The target is an XRE family transcriptional regulator from Cyanophyceae: MNANDLKQDAPEITLESLIETSGKTQRELGIALGVTELTIRNWAKRRKIPRLDNAAALAAELGVSLKTLTRSLQIDVARVPDDTRYPSDD

The starting antibody Fv, with heavy (HC) and light (LC) chains each numbered sequentially, is: VH: QVQLQQSGSELVRPGASVKLSCKASGYTFTRHLMHWVKQRPGQGLEWIGTIVPRSGKTYYDEKFKNKATLTVDTSSSTAFMQLSSLTSEDSAVYFCTRLAQPALPDGRSSYWGQGTLVTVSA VL: QAVVTQESALTTSPGETVTLTCRSSTGVFDDVSSPNWVQEKPDHFFTGLIGDTTHRNPGVPARFSGSLIGHKAALTITGAQTEDESVYFCALVVLTVLVFGGGTKLTVL

All structures and binding outcomes here are predictions, with no affinity measurements behind them.

The first design, HC K57N + Q101D, underperforms the starting antibody in silico. In CDR-H2, HC Lys57 forms a salt bridge with target Glu20, whereas the neutral Asn offers a hydrogen bond and packing. In CDR-H3, HC Gln101 hydrogen-bonds to the backbone of target Thr21, but the shorter Asp only rests against that residue. Both swaps give up a polar interaction and make the antibody more negative near an acidic helix, so either could be responsible. The starting antibody remains the current lead.

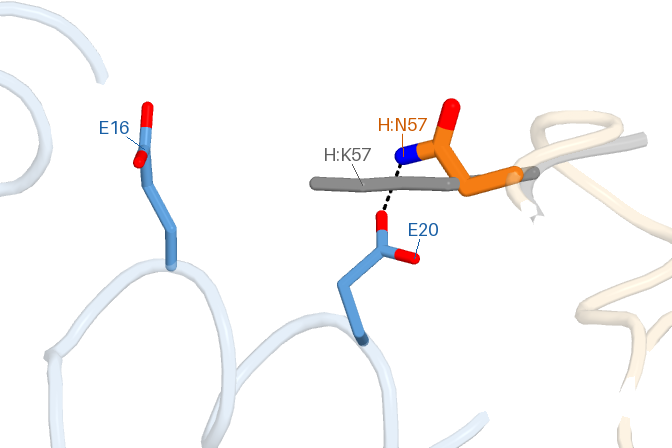
HC K57N is shown near target Glu16 and Glu20, with the old side chain gray, the new one orange and target residues blue. Each close-up shows one of several predicted models, with close polar atoms joined by dashes; a bond that most other predictions lack is treated as absent in the text.

HC L33F + LC D31N is predicted to destabilize the complex. HC Leu33, in CDR-H1, only grazes target Glu20 and Thr21. LC Asp31, in CDR-L1, lies against target Val64 and Thr68 and hydrogen-bonds to Thr68 and to both the backbone and side chain of Ser65. This design cannot be placed reliably on the target, so its new contacts are unknown. Crowding by Phe and loss of the carboxylate are both possible causes.

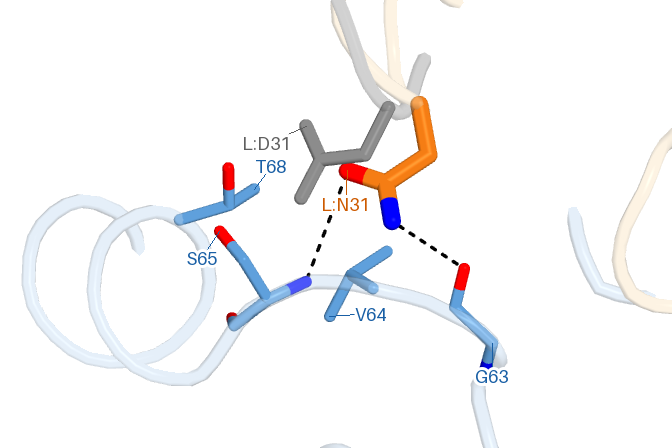
LC D31N is shown with target Gly63, Val64, Ser65 and Thr68.

HC S109D + LC T96E outperforms the current lead in silico. In CDR-L3, LC Thr96 scarcely reaches target Thr21. The longer Glu lies against target Ser17 and Thr21 and hydrogen-bonds to Ser17, although its charge comes close to target Glu20. HC residue 109 makes no lasting contact as Ser or Asp. The added reach of Glu is the visible explanation, but the swaps are not tested separately. Both are carried forward into the new current lead.

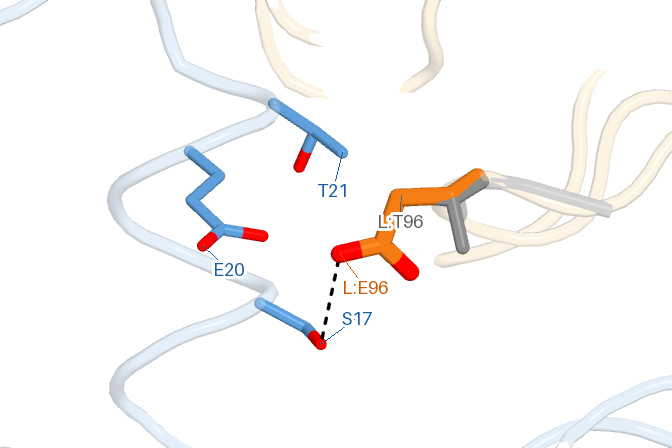
LC T96E is shown with target Ser17, Glu20 and Thr21, the old binder superposed on the new pose.

With HC D109T + LC P35M, predicted stability is essentially unchanged. Neither the CDR-H3 position nor the CDR-L1 position engages the target steadily, before or after. The antibody settles somewhat differently, but the current lead is retained.

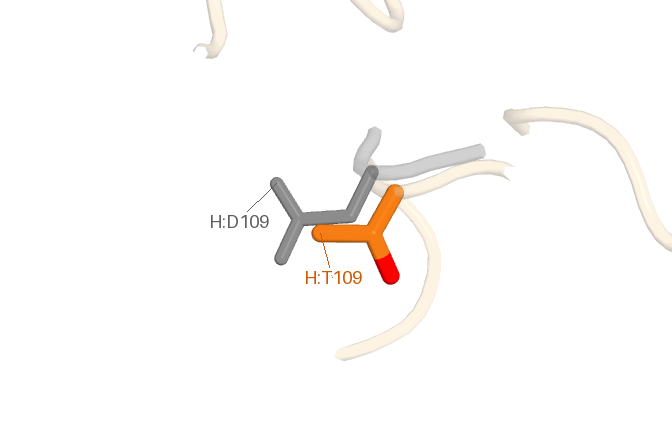
HC D109T is shown, with no target residue close enough to draw.

LC L95F + E96L performs on a par with the current lead in silico. In CDR-L3, LC Leu95 contacts target Pro11, Ile13 and Thr21, and the larger Phe extends this patch to Ser17 and Leu18. Leu at LC 96 meets target Pro11 and Thr21, giving up the Ser17 hydrogen bond but removing the like charge near Glu20. As the antibody repositions, HC Arg31 gains a salt bridge to target Glu28, while HC Val52 leaves target Glu20. Gains and losses appear to cancel, and neither swap is kept.

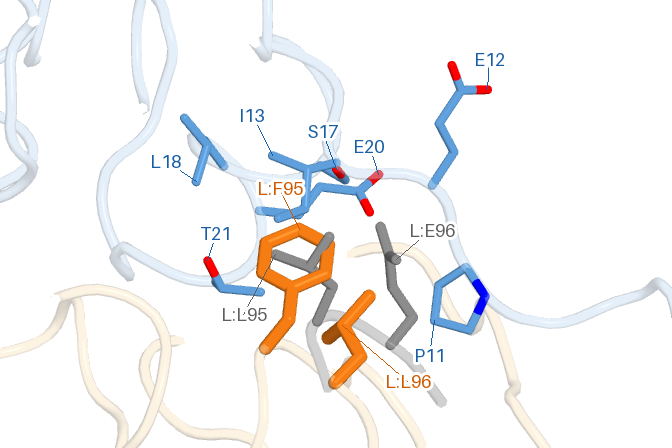
LC L95F + E96L is shown with target Pro11, Glu12, Ile13, Ser17, Leu18, Glu20 and Thr21.

HC Y59T + LC D31Y also makes little difference in silico. The short Thr loses the hydrogen bond from HC Tyr59, in CDR-H2, to target Glu20. Tyr at LC 31 trades the hydrogen bonds of Asp for packing against target Ile13 and Thr68. In the altered orientation, HC Arg31 pairs with target Glu28, while HC Lys57 loses a salt bridge to target Glu16. Neither original side chain seems indispensable when other contacts can compensate, but the current lead stands.

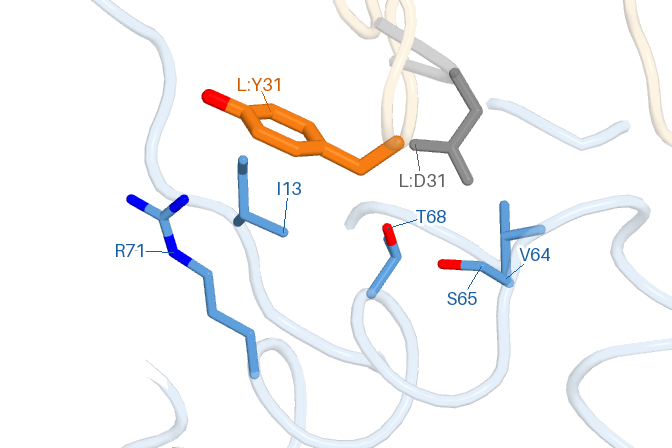
LC D31Y is shown with target Ile13, Val64, Ser65, Thr68 and Arg71.

The pair HC R31K + P105R is predicted to stabilize the complex. In CDR-H1, HC Arg31 hydrogen-bonds to the backbone of target Gly23, whereas Lys simply lies against this loop residue. HC residue 105, in CDR-H3, has no steady contact either way. The antibody moves, bringing LC His71 into a hydrogen bond with Asp89 near the target's C-terminus and drawing LC Leu95 away from target Pro11. The swapped residues' own contacts do not explain the gain, though replacing Pro may let CDR-H3 adjust. This design becomes the current lead.

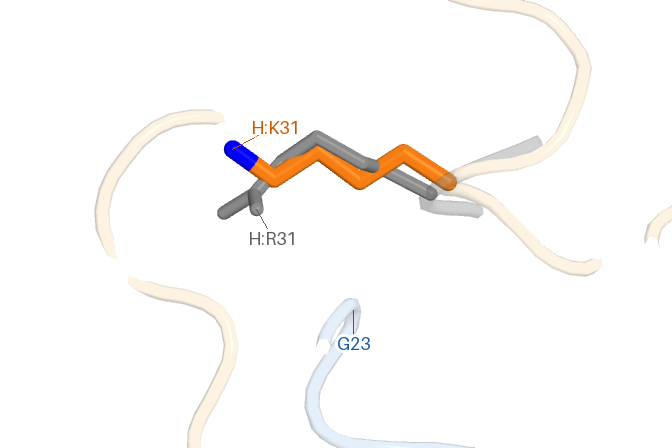
HC R31K is shown beside target Gly23.

HC L104V + R105W underperforms in silico. In CDR-H3, HC Leu104 covers target Ser22 and Gly23, where a helix turns into a loop, but the shorter Val only brushes Thr21 and Ser22. Trp at HC 105 finds no steady partner. Elsewhere, HC Ser55 picks up target Glu20 as HC Val52 and Tyr59 release it. Reduced coverage of the helix end is a plausible cause, although removing the Arg could also matter.

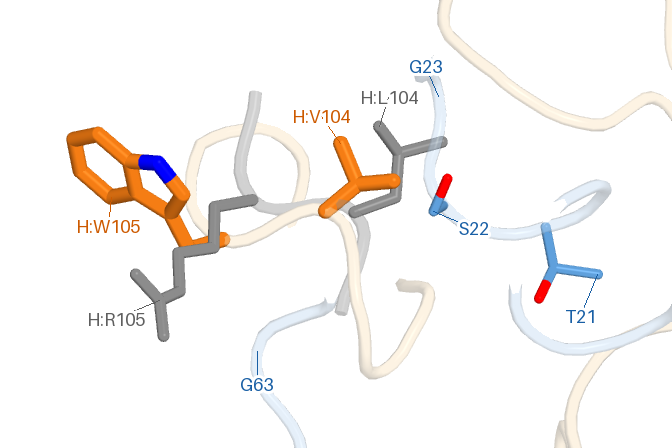
HC L104V + R105W is shown with target Thr21, Ser22, Gly23 and Gly63.

A less stable complex is predicted for HC P102Q + LC V32I. HC Pro102, in CDR-H3, makes glancing contact with target Thr21, which Gln loses. In CDR-L1, Val and Ile at LC 32 both meet target Ile13. HC Val52 and Tyr59 again let go of target Glu20. These indirect losses suggest that Pro helps shape its loop, though the larger Ile may contribute.

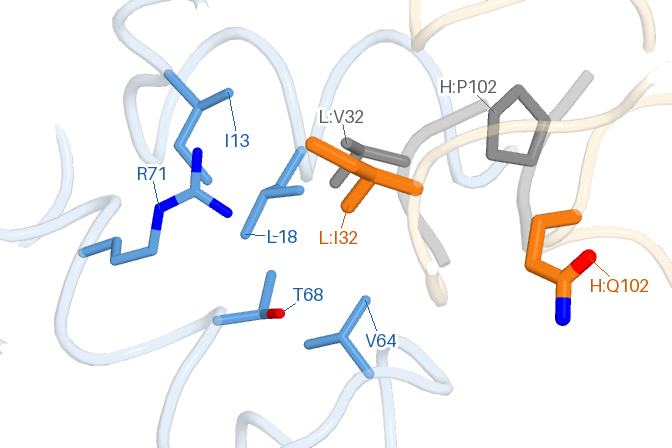
LC V32I + HC P102Q is shown with target Ile13, Leu18, Val64, Thr68 and Arg71.

HC L33I + Y59S roughly matches the current lead in silico. Ile at HC 33 sits more fully against target Thr21 than Leu does, while Ser at HC 59 gives up the hydrogen bond to target Glu20. LC His71 also loses target Asp89. For a second time a design does without HC Tyr59 at no net cost, but nothing is gained and neither swap is kept.

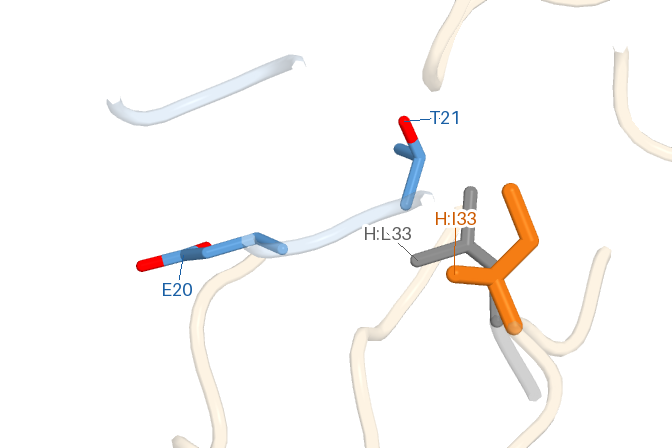
HC L33I is shown with target Glu20 and Thr21.

HC S55R + LC L95H is predicted to destabilize the complex severely. In CDR-H2, Arg turns the faint contact of HC Ser55 with target Glu20 into a salt bridge. LC Leu95 lies across target Ile13, Ser17 and Thr21; His keeps Ile13 and hydrogen-bonds to Ser17 but leaves Thr21. HC Leu104 also loses target Gly23. New polar bonds evidently do not guarantee a better design, and here a polar ring may be a poor substitute for Leu on a partly hydrophobic surface.

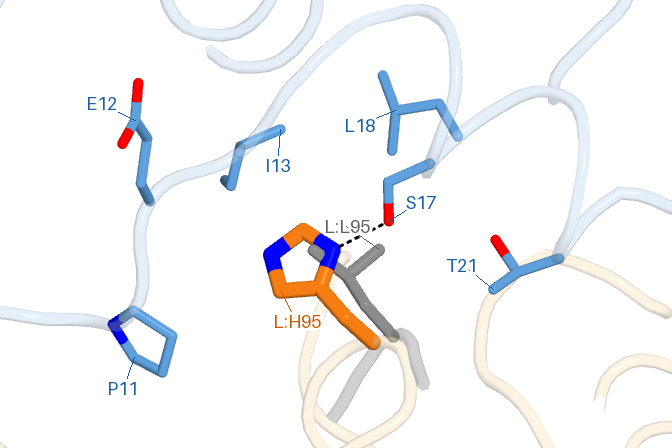
LC L95H is shown with target Pro11, Glu12, Ile13, Ser17, Leu18 and Thr21.

In silico, HC L33Y + LC D31Y underperforms by a wide margin. No dependable binding geometry emerges, so nothing can be said about what replaces the light contact of HC Leu33 or the hydrogen bonds of LC Asp31. Because LC D31Y was tolerated in an earlier design, suspicion falls on the aromatic ring at HC 33, though the background differs.

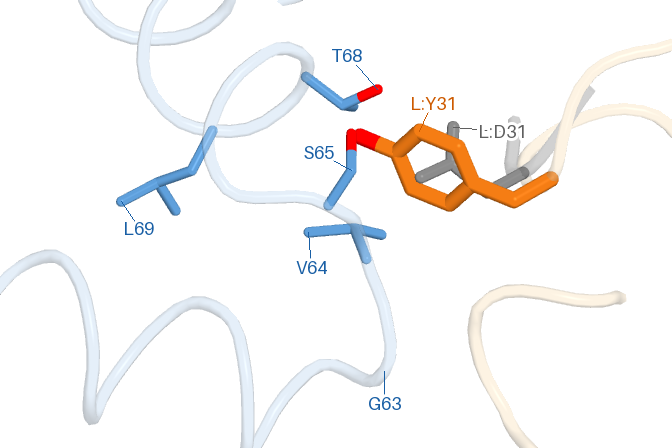
LC D31Y is shown with target Gly63, Val64, Ser65, Thr68 and Leu69, the variant superposed on the earlier design's pose.

A large loss of stability is predicted for HC P102N + LC L95H. Asn at HC 102 leaves target Thr21 and just reaches Gly63. His at LC 95 contacts target Leu18 instead of Ile13, Ser17 and Thr21. The antibody reorients, and HC Lys31 and Leu104 both come off target Gly23. Each position has now appeared in two unfavorable designs, which suggests a preference for Pro and a hydrophobic residue, respectively, without isolating either effect.

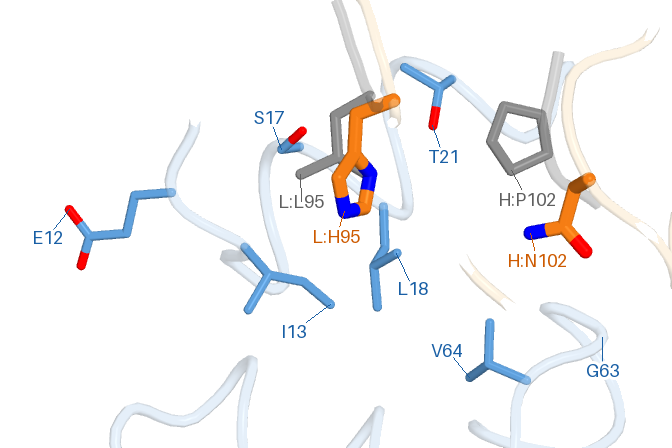
LC L95H + HC P102N is shown with target Glu12, Ile13, Ser17, Leu18, Thr21, Gly63 and Val64.

HC L33Y + LC E96V badly underperforms the current lead in silico. Tyr at HC 33 presses against target Thr21, which Leu only grazes. Val at LC 96 contacts target Pro11, abandoning the Glu contacts with Ser17 and Thr21. The antibody is displaced, and HC Tyr59 and Leu104 lose target Glu20 and Gly23, respectively. Every design with an aromatic residue at HC 33 has fared poorly, consistent with limited room there, although losing the Glu may add to the cost.

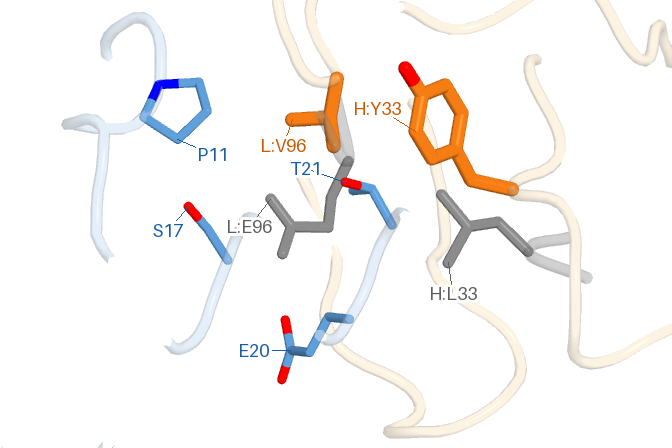
LC E96V + HC L33Y is shown with target Pro11, Ser17, Glu20 and Thr21.

HC K31R + L104F is predicted to stabilize the complex. The restored HC Arg31 regains its hydrogen bond to the backbone of target Gly23 and, in an adjusted orientation, forms a salt bridge with Glu28. Phe at HC 104 covers target Ser22 and Gly23, as Leu does. A guanidinium group can serve several acceptors at once, and a flat ring may suit the exposed backbone at a glycine, so either swap could help. Both enter the new current lead.

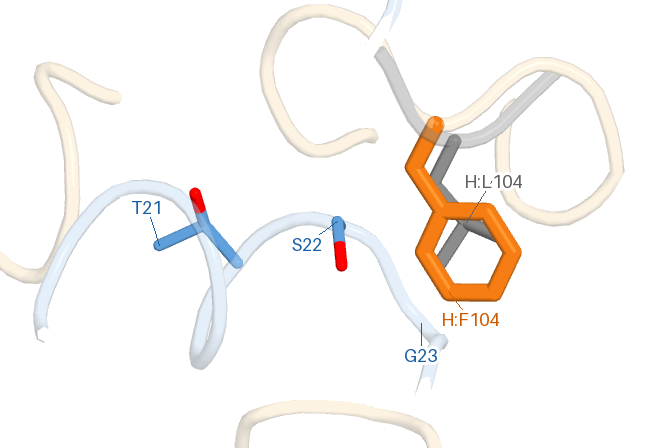
HC L104F is shown with target Thr21, Ser22 and Gly23.

For HC Q101R + D106P, the prediction is strong destabilization. Arg preserves the hydrogen bond from HC Gln101 to the backbone of target Thr21, and HC residue 106, also in CDR-H3, has no steady contact as Asp or Pro. Yet the antibody shifts: HC Tyr59, HC Phe104 and LC Glu96 lose contacts with target Glu20, Gly23 and Ser17, respectively. A new salt bridge between LC Asp30 and target Arg71 does not compensate. The bulkier Arg or the rigid Pro may distort the loop.

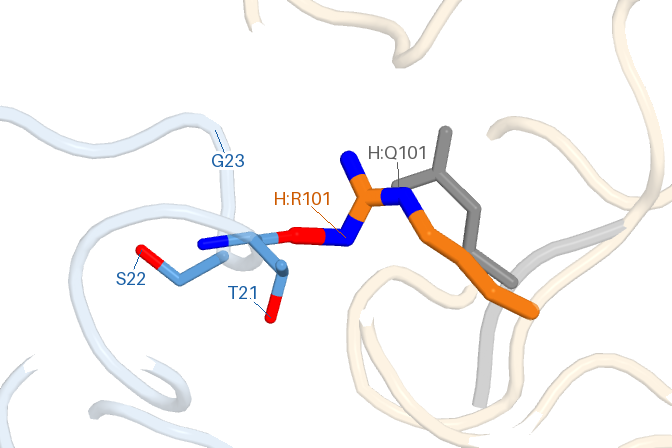
HC Q101R is shown with target Thr21, Ser22 and Gly23, the old binder superposed on the new pose.

HC Q101R + P102G likewise underperforms heavily in silico. This time Arg loses the backbone hydrogen bond and only skims target Thr21 and Ser22, while Gly loses the light Pro contact with Thr21. With the antibody repositioned, HC Lys57 gives up its salt bridge to target Glu16, and HC Phe104 leaves target Gly23. Arg may fit poorly here, and Gly may loosen the loop.

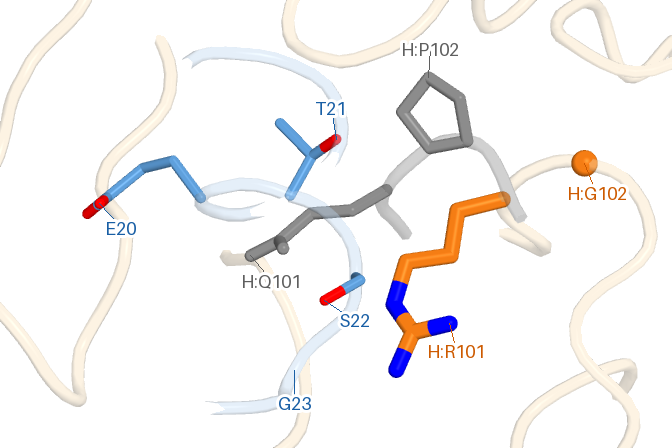
HC Q101R + P102G is shown with target Glu20, Thr21, Ser22 and Gly23.

The best design overall is the one reached with HC K31R + L104F. It differs from the start by HC L104F + P105R + S109D + LC T96E and far outperforms it in silico, with a moderately confident modelled interface.

Its sequence is: VH: QVQLQQSGSELVRPGASVKLSCKASGYTFTRHLMHWVKQRPGQGLEWIGTIVPRSGKTYYDEKFKNKATLTVDTSSSTAFMQLSSLTSEDSAVYFCTRLAQPAFRDGRDSYWGQGTLVTVSA VL: QAVVTQESALTTSPGETVTLTCRSSTGVFDDVSSPNWVQEKPDHFFTGLIGDTTHRNPGVPARFSGSLIGHKAALTITGAQTEDESVYFCALVVLEVLVFGGGTKLTVL

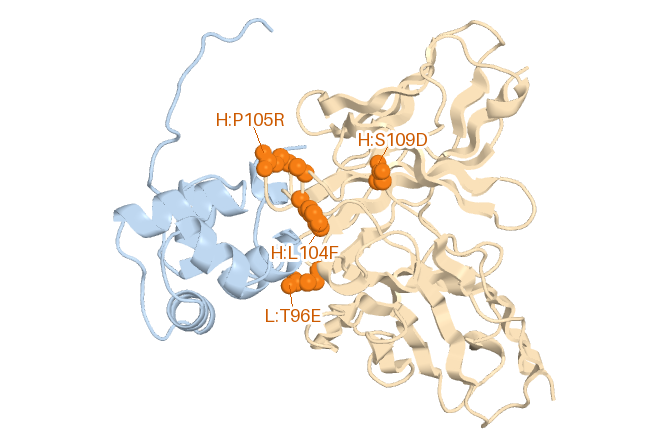
The whole final complex is shown with the target pale blue, the binder pale orange and side chains that differ from the start as orange spheres.

The predictions favor a binder that follows the target helix from Glu16 to Ser22 and grips the loops around it. The target's acidic residues suit basic partners: HC Lys57 for Glu16 and Glu20, and HC Arg31 for Glu28. The backbone at the helix end suits hydrogen-bond donors, HC Gln101 for Thr21 and HC Arg31 for Gly23, with a large hydrophobic residue at HC 104 covering Ser22 and Gly23. On the light chain, a hydrophobic residue at 95 meets target Ile13, Glu96 reaches target Ser17, and Asp31 bonds to target Ser65 and Thr68. The latter two can be exchanged in some combinations, as can HC Tyr59.

The predictions disfavor aromatic residues at HC 33, His at LC 95, Asp or Arg at HC 101, a shorter side chain at HC 104, and replacement of HC Pro102. Because every swap is tested with a partner, these preferences remain inferences. An added salt bridge or hydrogen bond appears to be worth little if the antibody loses its seat on the helix in exchange.